Researcher: This site mixes aromatic side chains with acidic ones, so a binder has to cover greasy surface while satisfying nearby charges. The target is a nuclear transport factor 2 family protein from Bacteroidota: MRKLFIAFIAMAMLSACGNKTTPVAEEKPYDLEEVKTFIDSANKVYGDRFKTNDTAYYAATYCKDAVIMPEQMPQVSGRDGIRNFNYDEGKNKDFKVVISATSVYGGPDAVIEEGYYTFPGDDGVIVDKGKFIAIWKQEDGKWKLYREIWNTDNAPSK

The starting binder is a nanobody: QVQLVESGGGLVQPGGSLRLSCAASGSSISRLYVGWYRQAPGEQRESVASMNRAGDTGYADSVKGRFTISRDNAKNTVALQMNSLKPEDTAVYYCHALLADHKNMRSYWGQGTQVTVSS

Predicted structure:
Amino acid sequence: MRKLFIAFIAMAMLSACGNKTTPVAEEKPYDLEEVKTFIDSANKVYGDRFKTNDTAYYAATYCKDAVIMPEQMPQVSGRDGIRNFNYDEGKNKDFKVVISATSVYGGPDAVIEEGYYTFPGDDGVIVDKGKFIAIWKQEDGKWKLYREIWNTDNAPSK
Amino acid sequence: QVQLVESGGGLVQPGGSLRLSCAASGSSISRLYVGWYRQAPGEQRESVASMNRAGDTGYADSVKGRFTISRDNAKNTVALQMNSLKPEDTAVYYCHALLADHKNMRSYWGQGTQVTVSS
Repeated sequence: MRKLFIAFIAMAMLSACGNKTTPVAEEKPYDLEEVKTFIDSANKVYGDRFKTNDTAYYAATYCKDAVIMPEQMPQVSGRDGIRNFNYDEGKNKDFKVVISATSVYGGPDAVIEEGYYTFPGDDGVIVDKGKFIAIWKQEDGKWKLYREIWNTDNAPSK
Repeated sequence: QVQLVESGGGLVQPGGSLRLSCAASGSSISRLYVGWYRQAPGEQRESVASMNRAGDTGYADSVKGRFTISRDNAKNTVALQMNSLKPEDTAVYYCHALLADHKNMRSYWGQGTQVTVSS
């Protein structure tokens, strides 16, 4: 499809001979603060979604080749594997993980998220807490989880 | 799969004591959040006591100072010592175990044991 130059944008990308003409719609500049806001929003809904076997959620949230690295077990690869790892056959109650990003940095090719997680209990006792690193990448222009590793702060009682 | 089996329920007079026990099998409880819930007829199930894997405990206000949760990782058991029992403690008591980490949570329940506090 050929696209000619458009005044909508101050910049047009034309290539030499043999190239498609556009005005290339001006690409939105990379903005780390927008990515931080997106990550914060994604973290807020995570706790609700692992209660369901929602393939659409996992397709929207994880890269096709995503890998997660749980404590004390082999890594889990791919959207279906990650969905099956998170799915609790309807036995979970309304426990919600609270995820707090403490540092988010990187560029358009990869964004690194460092943070803490807490599982609050029904009676004020923390079920679990720990820390994680996640790598986000763009897939089809959307930020998705690419890699994630975490471990607990809690040693077992003696 | 974790299986939980409660025991120790029964009939007791007000002011009496009972010790509930929950035997776990199929996996170690050392990494689990464990707890006790109860449900009286016509009421919602409520948390009574809990303990995370680090040994931190929590209690419903109605049982603080009277009930003590404990675990024995070597025996793979959870216990609830119930002292100074009141008629309002009458309920079915359920053992609960929860495997939770950053993005995974699995819940296991026992069948329940009846506690009746009556003259």

Numbering runs sequentially along each chain, without an antibody scheme. Where do we begin?

Modeller: All structures and outcomes here are computed, with no lab measurement behind them. The binder's CDR3 lies against the target's Y46, F119 and W150, while its CDR2 and framework meet D122 and D123. Each step is compared with the baseline, the best design so far.

Researcher: Can I order K103R, in CDR3, without worrying about losing binding?

Modeller: Yes, predicted binding improves, and this becomes the baseline. Arginine keeps lysine's contacts with the target's Y46 and E148, adds a salt bridge to E113 and a hydrogen bond to N43, and touches I99 and L145. Its longer reach probably helps.

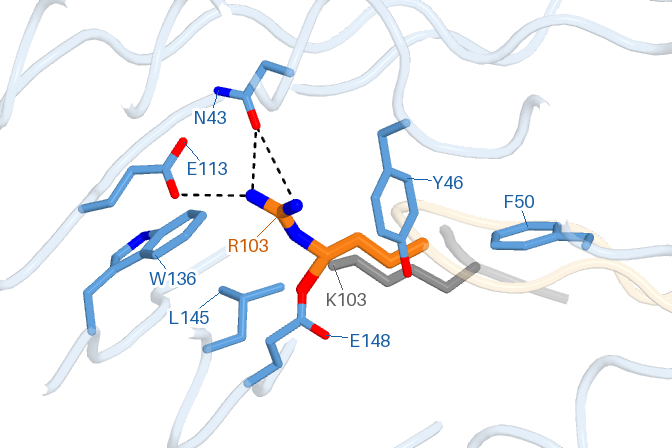
K103R near the target's N43, Y46, E113 and E148, with the old side chain gray, the new orange and target residues blue. Dashes in these pictures mark polar contacts in a single prediction; only those that persist from model to model count as bonds in the text.

Researcher: Would you expect D101H with R103K, both in CDR3, to help?

Modeller: No, they should hinder engagement. Histidine keeps aspartate's hydrogen bond to the target's W150 but leaves Y117, and lysine gives up N43 and the E148 salt bridge. Undoing the previous gain may be explanation enough.

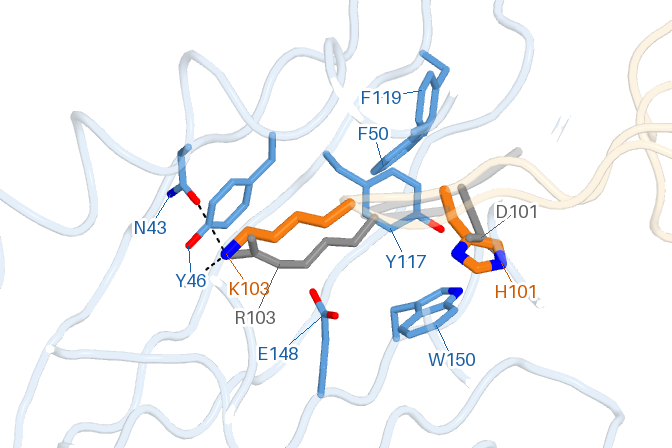
D101H and R103K near the target's Y117, E148 and W150.

Researcher: Determine whether binding rises after N104S in CDR3.

Modeller: No, it falls in the prediction. Serine still touches the target's F85 but loses asparagine's hydrogen bond to N86 and contact with W150, which seem useful in this version of the loop.

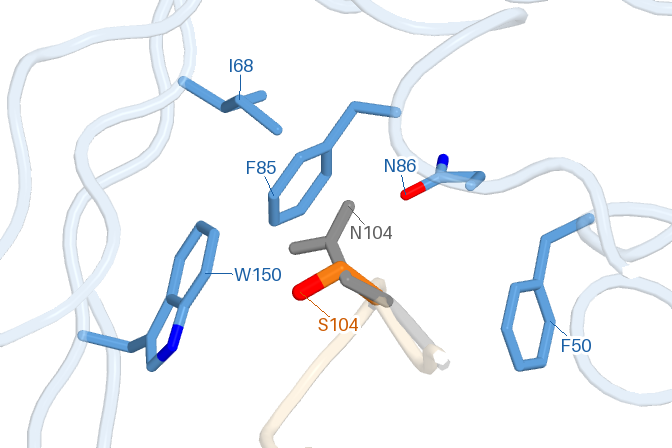
N104S near the target's F85, N86 and W150.

Researcher: Does R53Y, in CDR2, do anything to binding?

Modeller: Yes, it weakens predicted binding. Tyrosine finds the target's V127 and D128 but drops T152 and P156 and, being uncharged, cannot keep arginine's salt bridge to E71. The trade appears unfavorable.

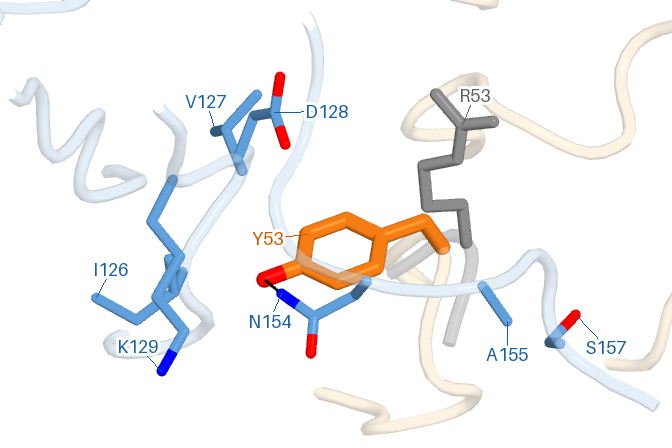
R53Y near the target's V127, D128 and N154.

Researcher: Is H102L, in CDR3, safe to order?

Modeller: Yes, binding should improve, so it joins the baseline. Leucine keeps histidine's contacts with the target's Y117, F132 and W150 and also touches E148. This largely aromatic pocket plausibly prefers a nonpolar occupant.

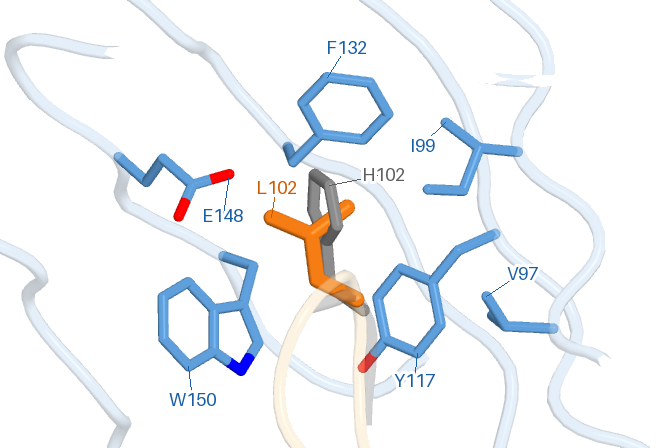
H102L near the target's Y117, F132, E148 and W150.

Researcher: Should A100V with S107E, both in CDR3, help engagement?

Modeller: No, they are expected to hinder it. Valine meets the target's F119 as alanine did, and glutamate swaps a backbone hydrogen bond to N92 for a salt bridge to K93. The binder's Y33 also loses the target's D122 backbone and V125. Neither mutation can be blamed individually.

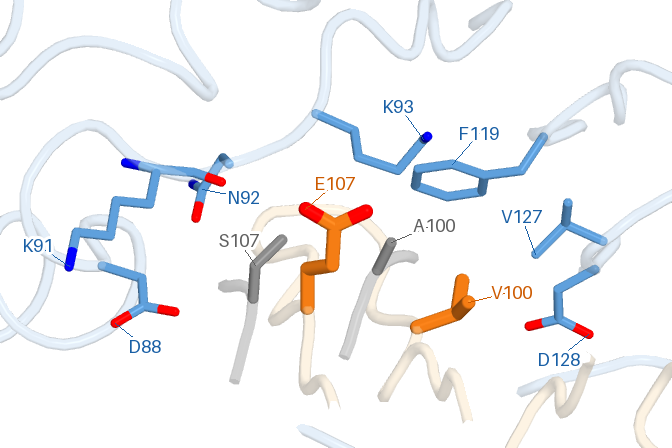
A100V and S107E near the target's N92, K93 and F119.

Researcher: Does binding rise after D101N?

Modeller: No, predicted binding stays flat, and the baseline stands. Asparagine removes a like-charge pairing with the target's D128 while keeping the Y117 contact and W150 hydrogen bond. Charge seems to matter little here.

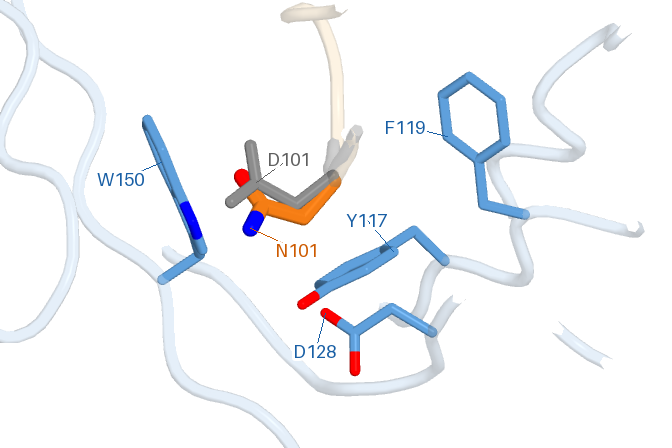
D101N near the target's Y117, D128 and W150.

Researcher: Does G58N in CDR2, together with D101Y, change anything?

Modeller: Yes, predicted binding weakens sharply. Asparagine hydrogen bonds to the target's D123 backbone, which glycine hardly reached, but the binder's Y33, Y37 and S47 all lose D122. Tyrosine gives up the target's Y117 and the W150 hydrogen bond. Either mutation could contribute.

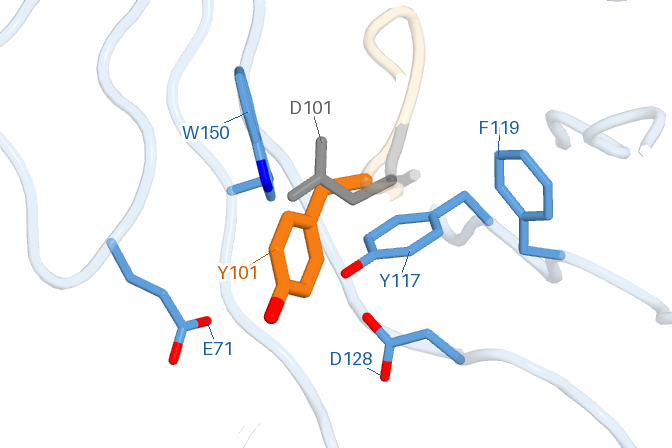
D101Y near the target's Y117, D128 and W150.

Researcher: Can I order G58Y without losing binding?

Modeller: Yes, binding should hold steady, leaving the baseline unchanged. The ring rests against the target's D123, perhaps offsetting the contacts that the binder's framework residues Y37 and S47 lose with D122.

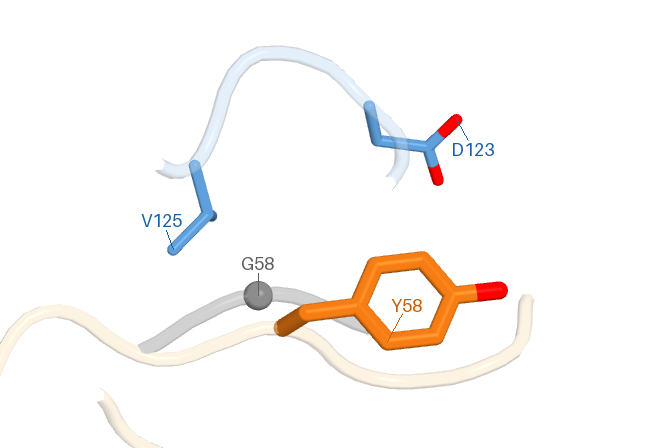
G58Y near the target's D123 and V125.

Researcher: Would you expect G58N alone to help?

Modeller: No, it should hinder engagement. Asparagine hydrogen bonds to the target's D123 and touches V125, but the binder's Y33, Y37 and S47 again lose D122. Size alone is an unlikely cause, since tyrosine is tolerated. The difference may be Y33's hydrogen bond, which G58Y spares.

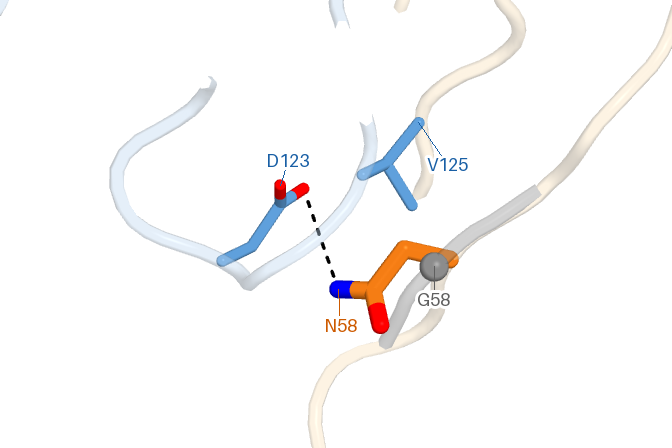
G58N near the target's D123 and V125.

Researcher: Determine whether binding rises after Y59K in CDR2.

Modeller: No, it stays flat in the prediction, so the baseline stays. Both side chains only graze the target's D123, and lysine forms no salt bridge with it.

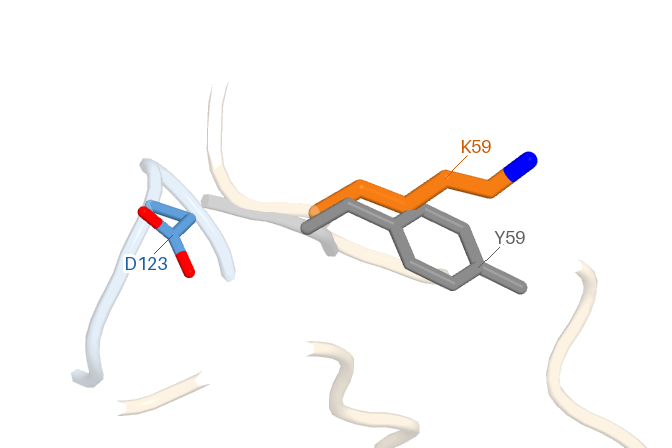
Y59K near the target's D123.

Researcher: Does R31Q in CDR1, with R103M, do anything at all?

Modeller: Not really, the pair is predicted to be neutral and is not kept. Glutamine, like arginine, only brushes the target's Q72. Methionine gives up the salt bridges to E113 and E148 but settles against F50, I68 and W150, so nonpolar contact may compensate.

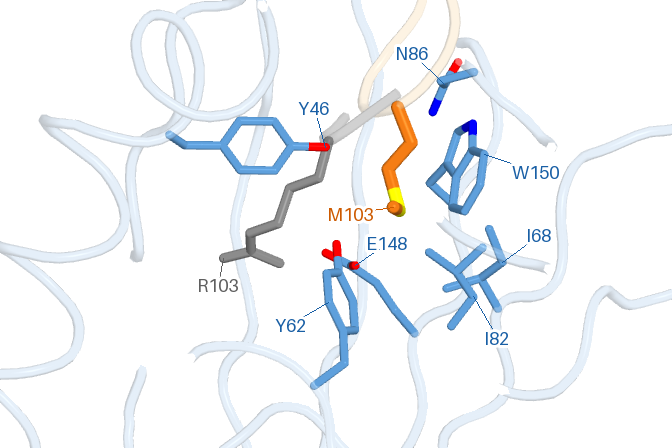
R103M near the target's I68, E148 and W150.

Researcher: Is it safe to order Y33G in CDR1 with L99S in CDR3?

Modeller: No, binding likely drops. Glycine loses tyrosine's contacts with the target's F95, V125 and V127 and its hydrogen bond to the D122 backbone, while serine loses leucine's contact with F85. Both strip away nonpolar surface, and their effects cannot be separated.

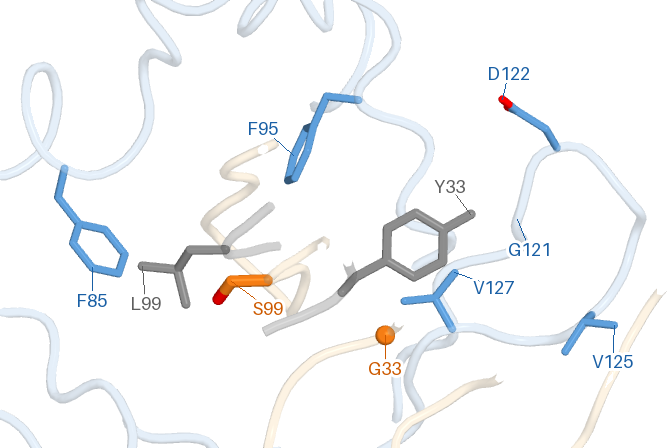
Y33G and L99S near the target's F85, F95, D122 and V125.

Researcher: Would you expect N104S with S107E to help?

Modeller: Yes, they should help, and both enter the baseline. Serine loses the hydrogen bond to the target's N86, while glutamate lies against N92 and hydrogen bonds to it. The binder's R103 gains the target's W150, and its N73 gains K158. Each mutation appeared earlier in a design that fared worse, so context seems to matter, though the contacts don't settle why.

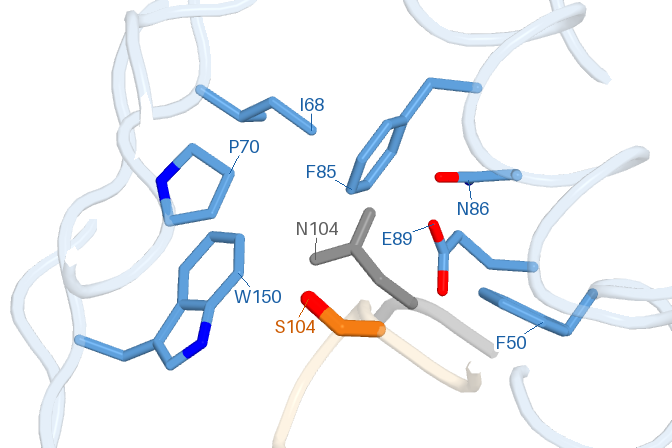
N104S near the target's F85, N86 and W150.

Researcher: Does binding rise after A100G with L102Y?

Modeller: No, predicted binding falls. Glycine all but loses alanine's contact with the target's F119. Tyrosine keeps leucine's pocket contacts and adds a hydrogen bond to E148, but that does not carry the pair.

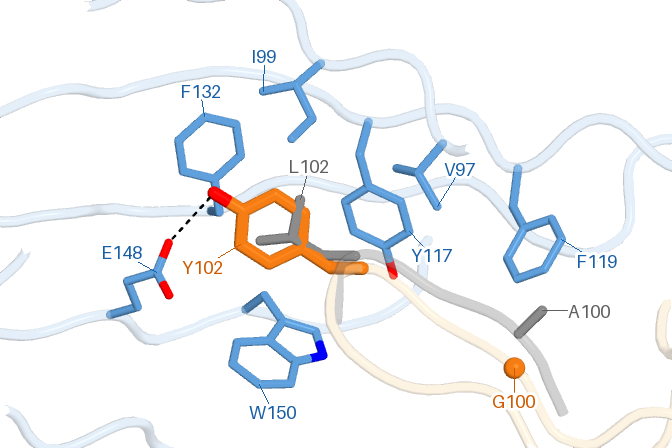
A100G and L102Y near the target's Y117, F119 and E148.

Researcher: Does R31K with L102Y make any difference?

Modeller: Yes, it weakens predicted binding. Lysine loses the hydrogen bond to the target's Q72 and the contact with E71 that arginine makes in this baseline. Tyrosine again hydrogen bonds to E148. Its presence in both pairs suggests a poorer fit than leucine, but it is never tested alone.

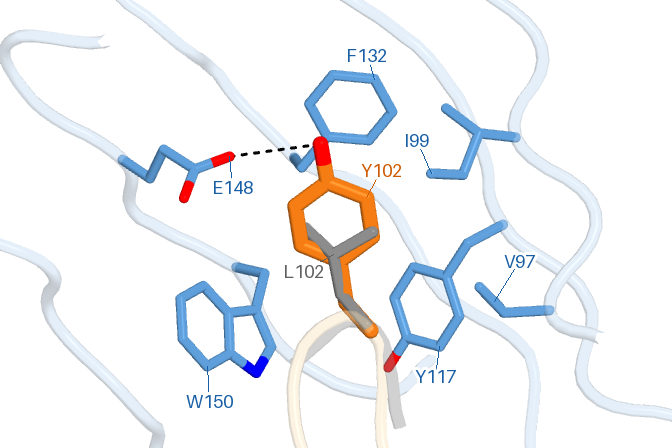
L102Y near the target's Y117, F132, E148 and W150.

Researcher: Can I order Y33I with R103N without worry?

Modeller: No, binding likely drops a long way. Isoleucine keeps the target's V127 but loses V125 and the D122 backbone, and the binder's Y37 and S47 lose D122 too. Asparagine replaces the salt bridge to the target's E148 with hydrogen bonds to Y46 and E148. Both regions change, so the blame stays unassigned.

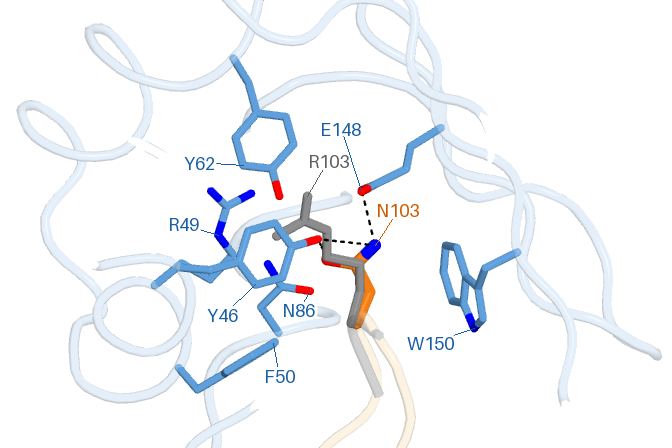
R103N near the target's Y46, E148 and W150.

Researcher: Would you expect R103Y to help?

Modeller: No, it should hinder engagement. Tyrosine hydrogen bonds to the target's R49, Y62 and E148 and touches F50, I68 and F85, but the E148 salt bridge goes. Methionine seems to manage without that bridge, so the rigid ring may fit less well. The contacts alone don't explain it.

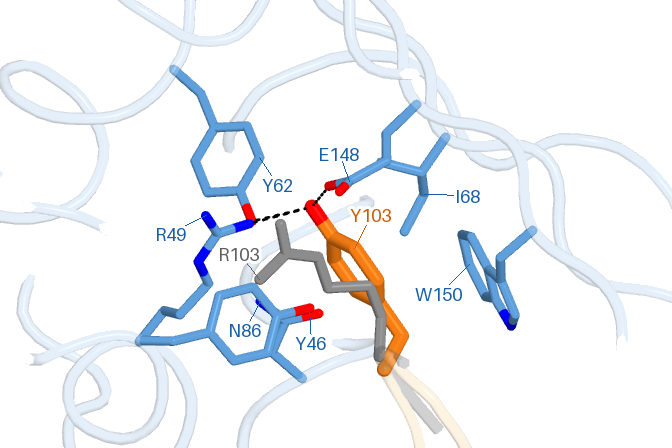
R103Y near the target's R49, Y62, E148 and W150.

Researcher: Which design comes out best overall?

Modeller: The one carrying H102L, K103R, N104S and S107E, all in CDR3. It is predicted to bind far better than the start, with a confidently modelled interface: QVQLVESGGGLVQPGGSLRLSCAASGSSISRLYVGWYRQAPGEQRESVASMNRAGDTGYADSVKGRFTISRDNAKNTVALQMNSLKPEDTAVYYCHALLADLRSMREYWGQGTQVTVSS

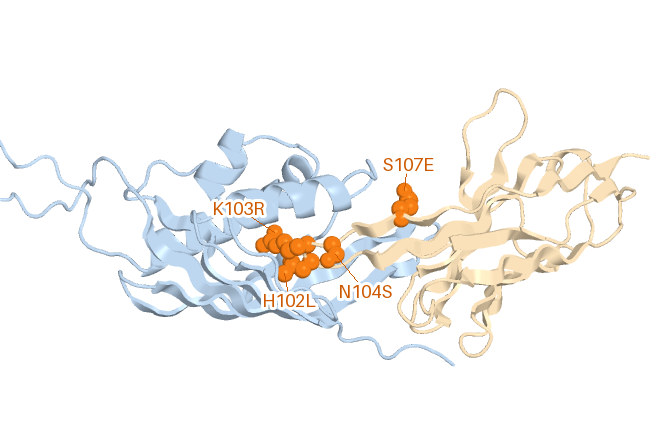
The final complex, with the target pale blue, the binder pale orange and side chains that differ from the start as orange spheres.

Researcher: So what does this target want from a binder?

Modeller: The predictions favor a nonpolar leucine at binder position 102, among the target's Y117, F132 and W150, and a long, flexible side chain at 103, preferably arginine paired with the target's E148. Binder position 101 accepts aspartate or asparagine, hydrogen bonded to the target's W150. The binder's A100 and M105 cover the target's F119 and F95, and its S104 and E107 are favored as a pair.

Outside CDR3, they favor keeping the binder's R53, and its Y33 against the target's V125, V127 and D122 backbone. They argue against asparagine at binder position 58, tyrosine at 53 or 103 and, less certainly, aromatic rings at 101 or 102. An added hydrogen bond or salt bridge is not enough to improve predicted binding, especially when the hold on the target's D122 loosens.